The target was a LuxR C-terminal-related transcriptional regulator from Actinomycetes, or possibly one domain of it.

Its sequence was: MTVTAARRPAQLIEPVQSSGPARSSGPALDASDLRILTMVADGHQIDVVAQRLNLSSRTVRRRTKAMCDRFGARAPIQVAVWAARHGLI

The starting design, a 94-residue minibinder, was: QSFEEIVRFMQQRIASDLENQGILEWLDDEENREVAEEYVDYWIERYYRRRGLDSGNEDEAIRRVKAFLRREAAAARAASAASGRRRRRRRRRQ

Predicted complex (target, then binder):
Amino acid sequence: MTVTAARRPAQLIEPVQSSGPARSSGPALDASDLRILTMVADGHQIDVVAQRLNLSSRTVRRRTKAMCDRFGARAPIQVAVWAARHGLI
Amino acid sequence: QSFEEIVRFMQQRIASDLENQGILEWLDDEENREVAEEYVDYWIERYYRRRGLDSGNEDEAIRRVKAFLRREAAAARAASAASGRRRRRRRRRQ
């Protein structure tokens, strides 16, 4: 199958909606998201991320799912790598 | 600290990271393999940068880790297939 048919990965790495959010999202990744992604980039499971950041596991899962949906990613680690390559983490 | 020791450490750590993300067992899927290989590039580049390692062998480390992950995925798939097949009943004639 076309590997990126689900989310168009060529456009995944450029989520330009951060310029002028109109609804539920401010910047594409806020500071809380970046803290989560830093730990995901180090390979930590979501429950470990929640414990170390003093968040509920439900909160972390909700935020990572939103990131994946926004970026068209199959897993939060893709968003984490994208963020690292763009200097955000 | 030797190159071989560093590569072995990276192989084990990256495989663990990918297992935590649920990707390691499905690396025969091209999309999952692309995600894993992108992570390998990122992880090793970051490791070399943060430790100030000589980048002369960085590409070889990347190649070795990617080859290792492909072998691990193939072994896991073979073990899973053998287990599932054994449980069904291709052996009722004897």

The site comprised two stretches of the target. One ran from helical Val40, Ala41 and Asp42 into a loop of Gly43, His44 and Gln45. The other ran from loop residues Arg74 and Ala75 into helical Ile77, Gln78, Val81, Ala84 and Arg85. The binder faced them with its first two helices and the connecting loop. All structures and effects here were computed, with the predicted interface as the judge, and none was measured.

The first candidate, Gln21→Leu in the binder's first helix, was predicted to lose affinity. Glutamine had rested against the target's Ile77, seemingly a good neighbour for leucine, yet the variant had no reliable placement. The polar amide may have mattered, and Gln21 stayed.

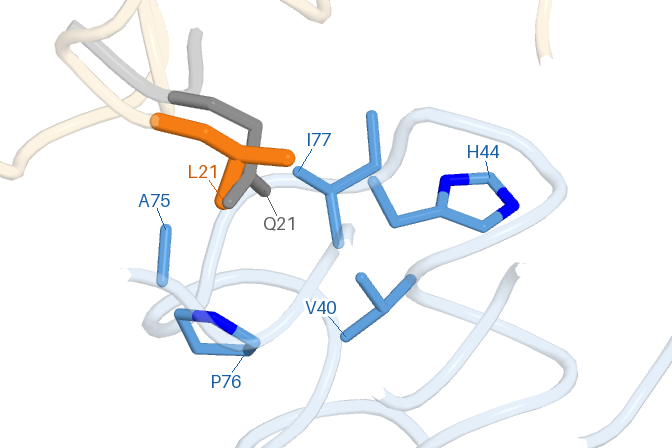
Gln21→Leu near target His44 and Ile77, with the old side chain gray, the new one orange and target residues blue. Throughout, dashed lines are the polar contacts of just the one model drawn; some don't hold up in repeat predictions, and the text doesn't count them.

For Glu72→Leu, in the third helix, the expected effect on affinity was beneficial. Neither side chain made steady contact with the target, but the binder's Gln21 gained a hydrogen bond to the backbone of target His44. The benefit was presumably indirect, perhaps through the binder's own fold. This became the running best.

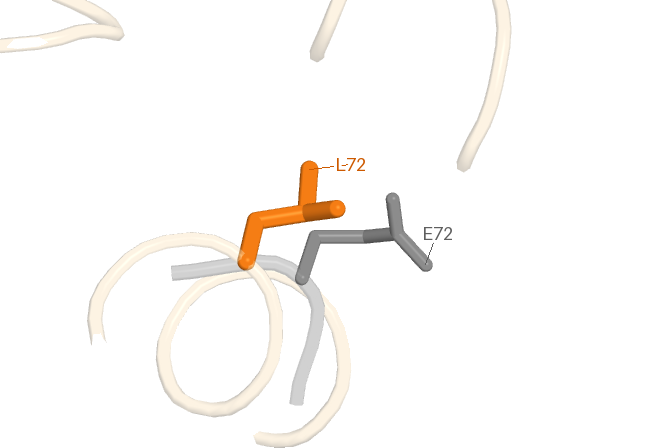
Glu72→Leu, with no target residue close enough to be drawn.

Val35→Ile/Glu38→Asp, in the second helix, likely made a tighter binder. Valine had leaned on the target's Gln78, and the larger isoleucine reached Arg74 as well. Glutamate had grazed target Gln78, Val81 and Arg85, while the shorter aspartate grazed only the latter two. The added packing was a plausible cause, but neither mutation was tried alone. Both were carried forward.

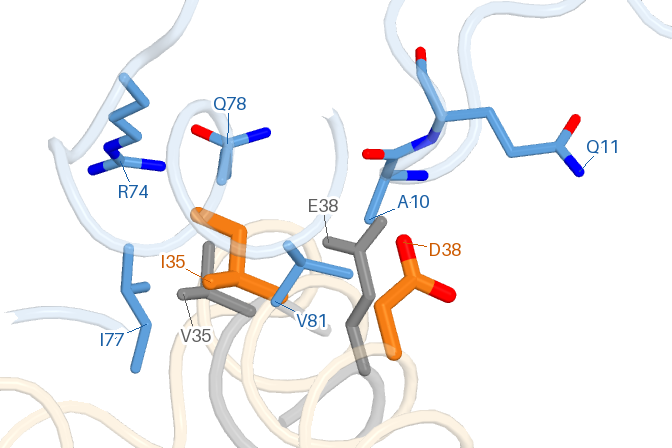
Val35→Ile/Glu38→Asp with target Arg74, Ile77, Gln78 and Val81.

With Asn32→Trp/Tyr39→Asp, the modelled interface was far worse than that of the running best. Asn32 had only brushed the target's Arg74, whereas Tyr39 had lain against target Ile77 and hydrogen-bonded to the backbone of Ala41. The variant found no dependable binding position. Trading that ring for a short acid could have been costly, as could the bulk of tryptophan.

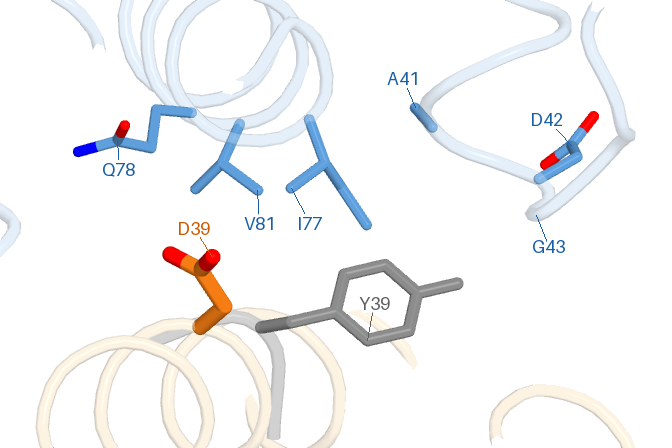
Tyr39→Asp, laid onto the earlier design's pose, near target Ala41, Ile77 and Val81.

Asn32→Pro was predicted to lose a great deal of affinity. The light touch on the target's Arg74 disappeared, and so did the binder's Asp29 salt bridge and Ile35 packing with that same arginine. Proline restricts the backbone and lacks an amide hydrogen, so it may have distorted the early part of the second helix, where these residues gathered.

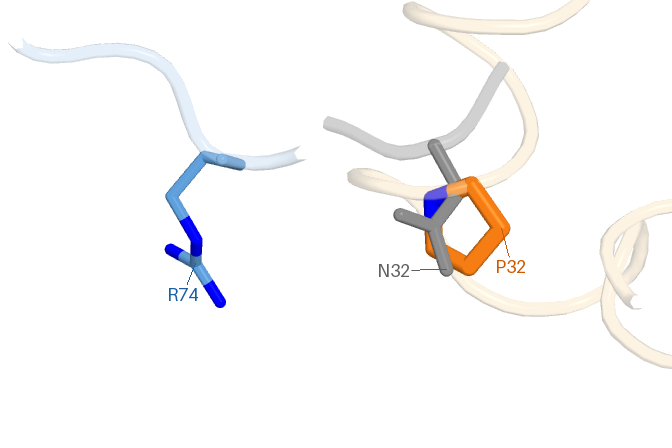
Asn32→Pro beside target Arg74.

The computed effect of Tyr42→Phe, in the second helix, was strongly detrimental. Both rings covered the target's Ala41, Val81 and Ala84, and the binder's Arg50 even gained a salt bridge to target Asp42. However, binder residues Asn20, Gln21 and Tyr39 lost their hydrogen bonds to the target backbone at Gly43, His44 and Ala41, respectively. The tyrosine hydroxyl may have helped seat the binder, although it had no identified bond to the target itself.

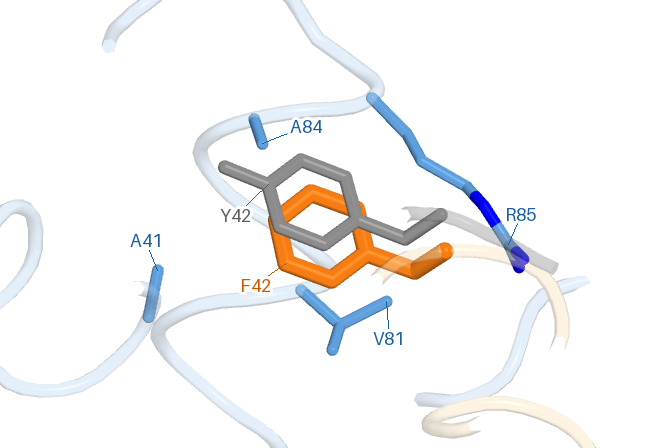
Tyr42→Phe with target Ala41, Val81, Ala84 and Arg85.

Asp17→Tyr/Tyr39→Ile likely made a much looser binder. In the first helix, the new tyrosine kept aspartate's contact with target Gly43 and added Ile77. Isoleucine still met Ile77 but could not supply Tyr39's hydrogen bond to target Ala41.

The binder shifted. Its Arg13 gained a salt bridge to target Asp42 and its Trp43 bonded to the Ala41 backbone, but Asn20 and Gln21 lost their backbone bonds, and Gln21 left Ile77. The new contacts apparently did not compensate, and either mutation could have been responsible.

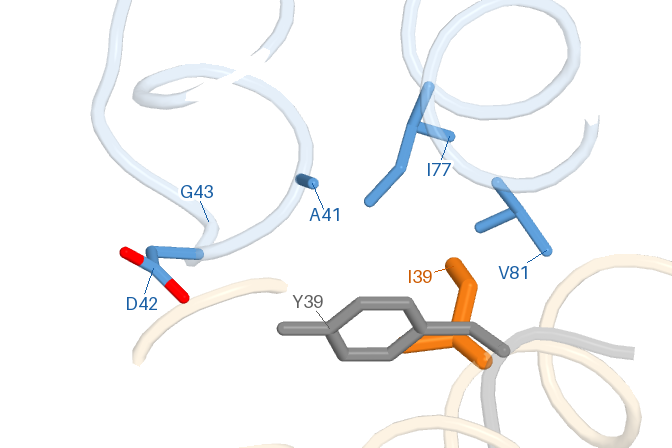
Tyr39→Ile near target Ala41, Ile77 and Val81.

The interface of Ile35→Asn/Tyr42→Asp was also computed to be far poorer than the running best's. Isoleucine had pressed against the target's Arg74 and Gln78, and tyrosine against its Ala41, Val81 and Ala84. With small polar residues in both places, no convincing complex emerged. Lost hydrophobic packing was a reasonable explanation, though the two contributions could not be separated.

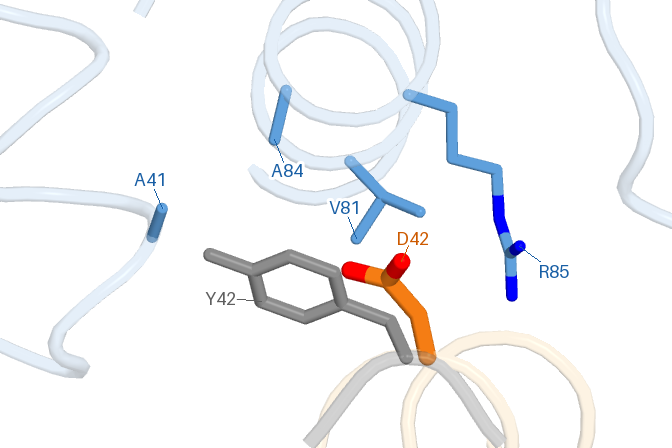
Tyr42→Asp, laid onto the earlier design's pose, near target Ala41, Val81 and Ala84.

Gln21→Trp was expected to lose affinity by a wide margin. Glutamine had both bonded to the target's His44 backbone and touched Ile77, and with tryptophan the binder's position became uncertain. Together with the leucine result, this suggested a need for a slender side chain with a polar tip.

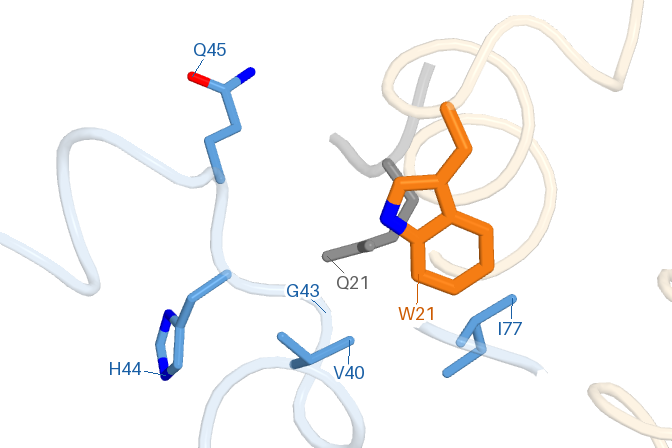
Gln21→Trp near target Gly43, His44 and Ile77.

For Glu31→Asn, in the second helix, the predicted effect was detrimental. Asparagine still lay against the target's Arg74 but, being neutral, gave up glutamate's salt bridge. The binder's Tyr39 also lost its bond to target Ala41. Touching the arginine was apparently worth less than pairing with its charge.

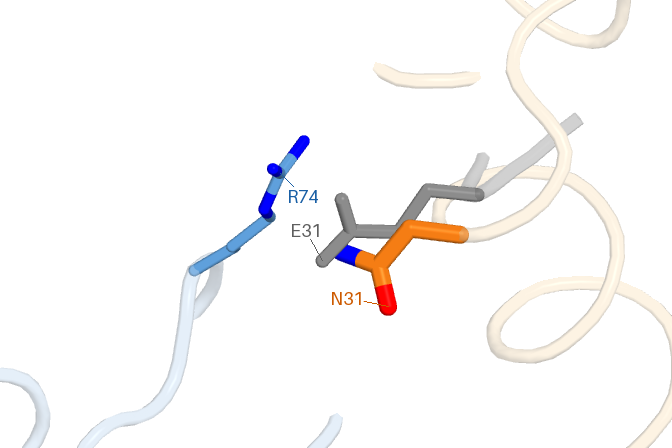
Glu31→Asn beside target Arg74.

Arg46→Tyr likely loosened binding greatly. This second-helix arginine had formed a salt bridge with the target's Asp42, which tyrosine could not replace, and the variant could not be placed with confidence. That ion pair probably helped anchor this end of the helix.

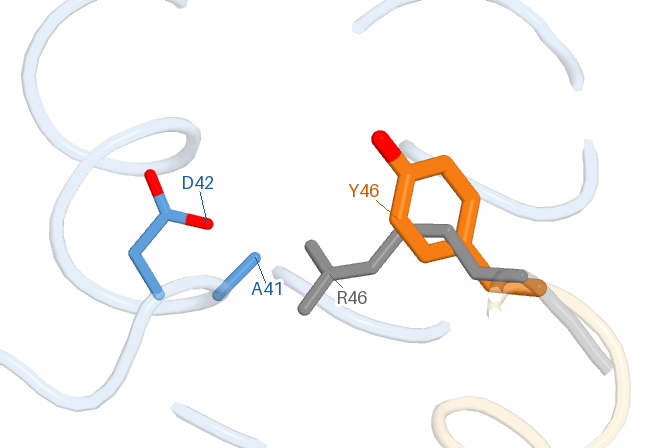
Arg46→Tyr near target Ala41 and Asp42.

Asp17→Asn gave a better modelled interface than the running best. Both residues sat against the target's Gly43, so the contacts did not explain the gain. Removing a negative charge near target Asp42, while keeping size and polarity, may have eased repulsion. Asn17 was carried forward.

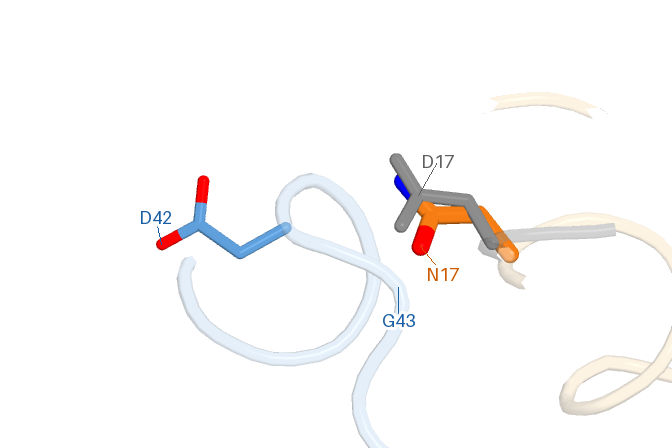
Asp17→Asn with target Asp42 and Gly43.

Leu18→Arg/Gln21→Leu was predicted to lose much affinity. Leu18, in the first helix, had just skimmed the target's Ile77, while Gln21 had contacted both Ile77 and the His44 backbone. No trustworthy arrangement was found. Leucine at 21 had already fared poorly alone, so the arginine's share remained unclear.

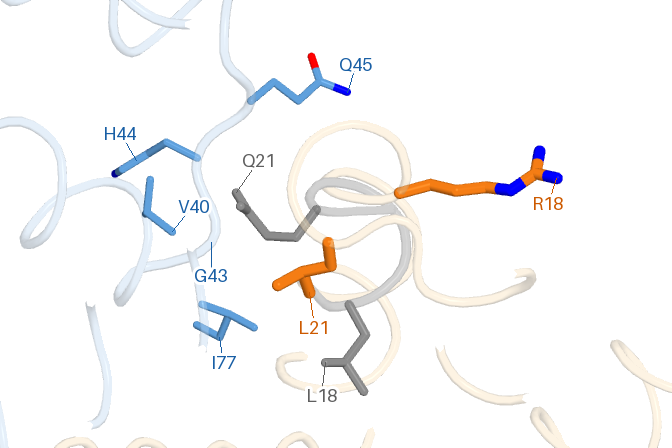
Leu18→Arg/Gln21→Leu near target Val40, His44 and Ile77.

The expected effect of Asn17→Leu was severely detrimental. Leucine met the target's Gly43 just as asparagine had, so again the contacts offered little explanation. Since leucine was neutral too, shedding aspartate's charge was not enough. This backbone-rich spot seemed to favor a polar amide.

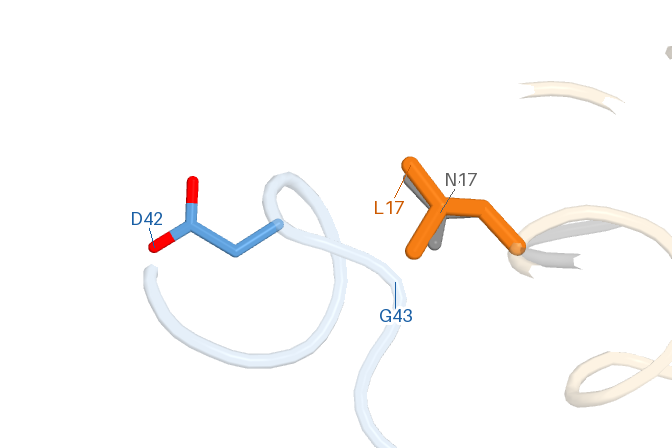
Asn17→Leu with target Asp42 and Gly43.

Leu18→Ser/Glu45→Gln likely made a far looser binder. The original residues had only fringe contacts, Leu18 with target Ile77 and Glu45, from the second helix, with target Arg85, yet the variant had no well-defined placement. Leucine may have supported the binder's fold, or glutamate may have supplied useful attraction, but neither idea was tested separately.

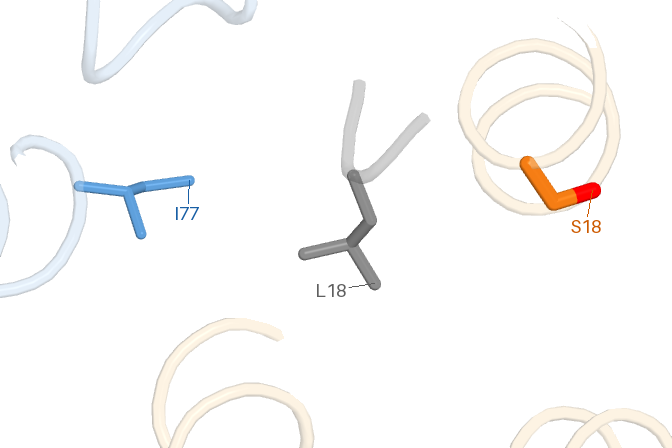
Leu18→Ser, laid onto the earlier design's pose, beside target Ile77.

With Tyr42→Thr, the computed interface was worse than the running best's. Threonine kept the target's Val81 but no longer reached Ala41 or Ala84, while the binder's Asp38 settled against target Arg85. The drop was milder than phenylalanine's had been against an earlier running best, so coverage alone did not explain this position. Perhaps both ring and hydroxyl contributed.

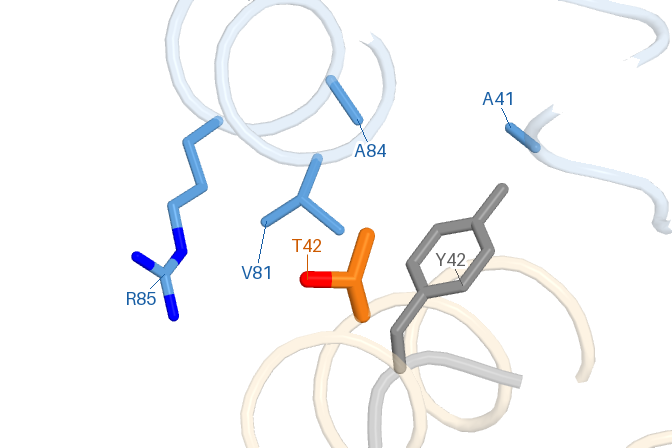
Tyr42→Thr with target Ala41, Val81, Ala84 and Arg85.

Trp26→Arg, in the binder's connecting loop, was predicted to gain affinity. Tryptophan had rested on the target's Ala75, whereas arginine had no lasting target contact. Meanwhile, the binder's Asn17 gained a hydrogen bond to the backbone of target Asp42. Releasing the bulky ring may have let the first helix settle more favorably, and the mutation was kept.

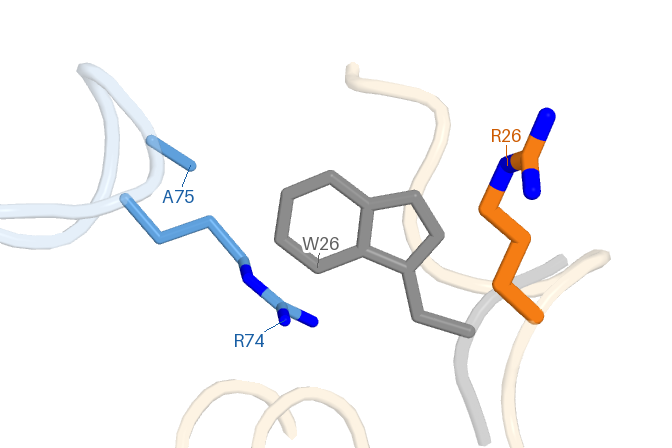
Trp26→Arg near target Arg74 and Ala75.

That candidate was the best overall, carrying Asp17→Asn/Trp26→Arg/Val35→Ile/Glu38→Asp/Glu72→Leu. It was predicted to bind far better than the starting design, with a confidently modelled interface.

Its sequence was: QSFEEIVRFMQQRIASNLENQGILERLDDEENREIAEDYVDYWIERYYRRRGLDSGNEDEAIRRVKAFLRRLAAAARAASAASGRRRRRRRRRQ

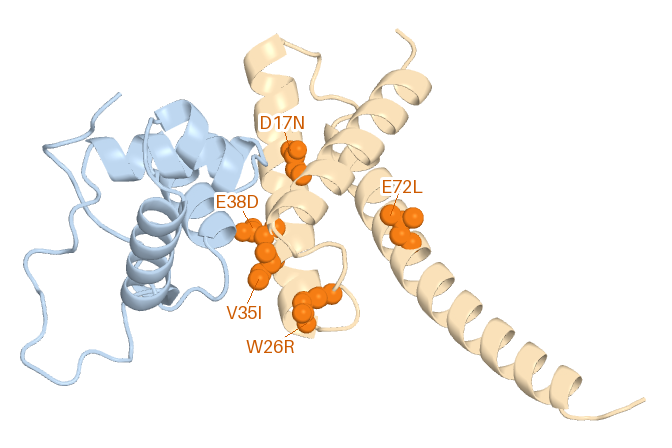
The final complex, with the target pale blue, the binder pale orange and the side chains that differ from the start as orange spheres.

So what did this target want? Along the binder's first helix, the predictions favored polar amides: Asn17, Asn20 and Gln21 bonded to the target backbone at Asp42, Gly43 and His44, respectively. On the second helix they favored tyrosines, with Tyr39 touching target Ile77 and bonding to Ala41, and Tyr42 covering target Ala41, Val81 and Ala84.

Around that centre, they favored complementary charges. The binder's Asp29 and Glu31 paired with target Arg74, supported by a hydrogen bond from Asn32 and packing from Ile35. In the final model, binder Asp38 paired with target Arg85, and binder Arg46 with target Asp42. Away from direct contact, Arg26 and Leu72 were preferred.

The predictions argued against hydrophobic replacements at binder positions 17 and 21, proline at 32, neutralizing Glu31 or Arg46, and exchanging Tyr42, even for phenylalanine. They also advised caution with Leu18, Tyr39 and Glu45, which were changed only in pairs. Above all, they favored keeping the backbone hydrogen bonds and the salt bridges together, since new contacts elsewhere did not make up for losing them.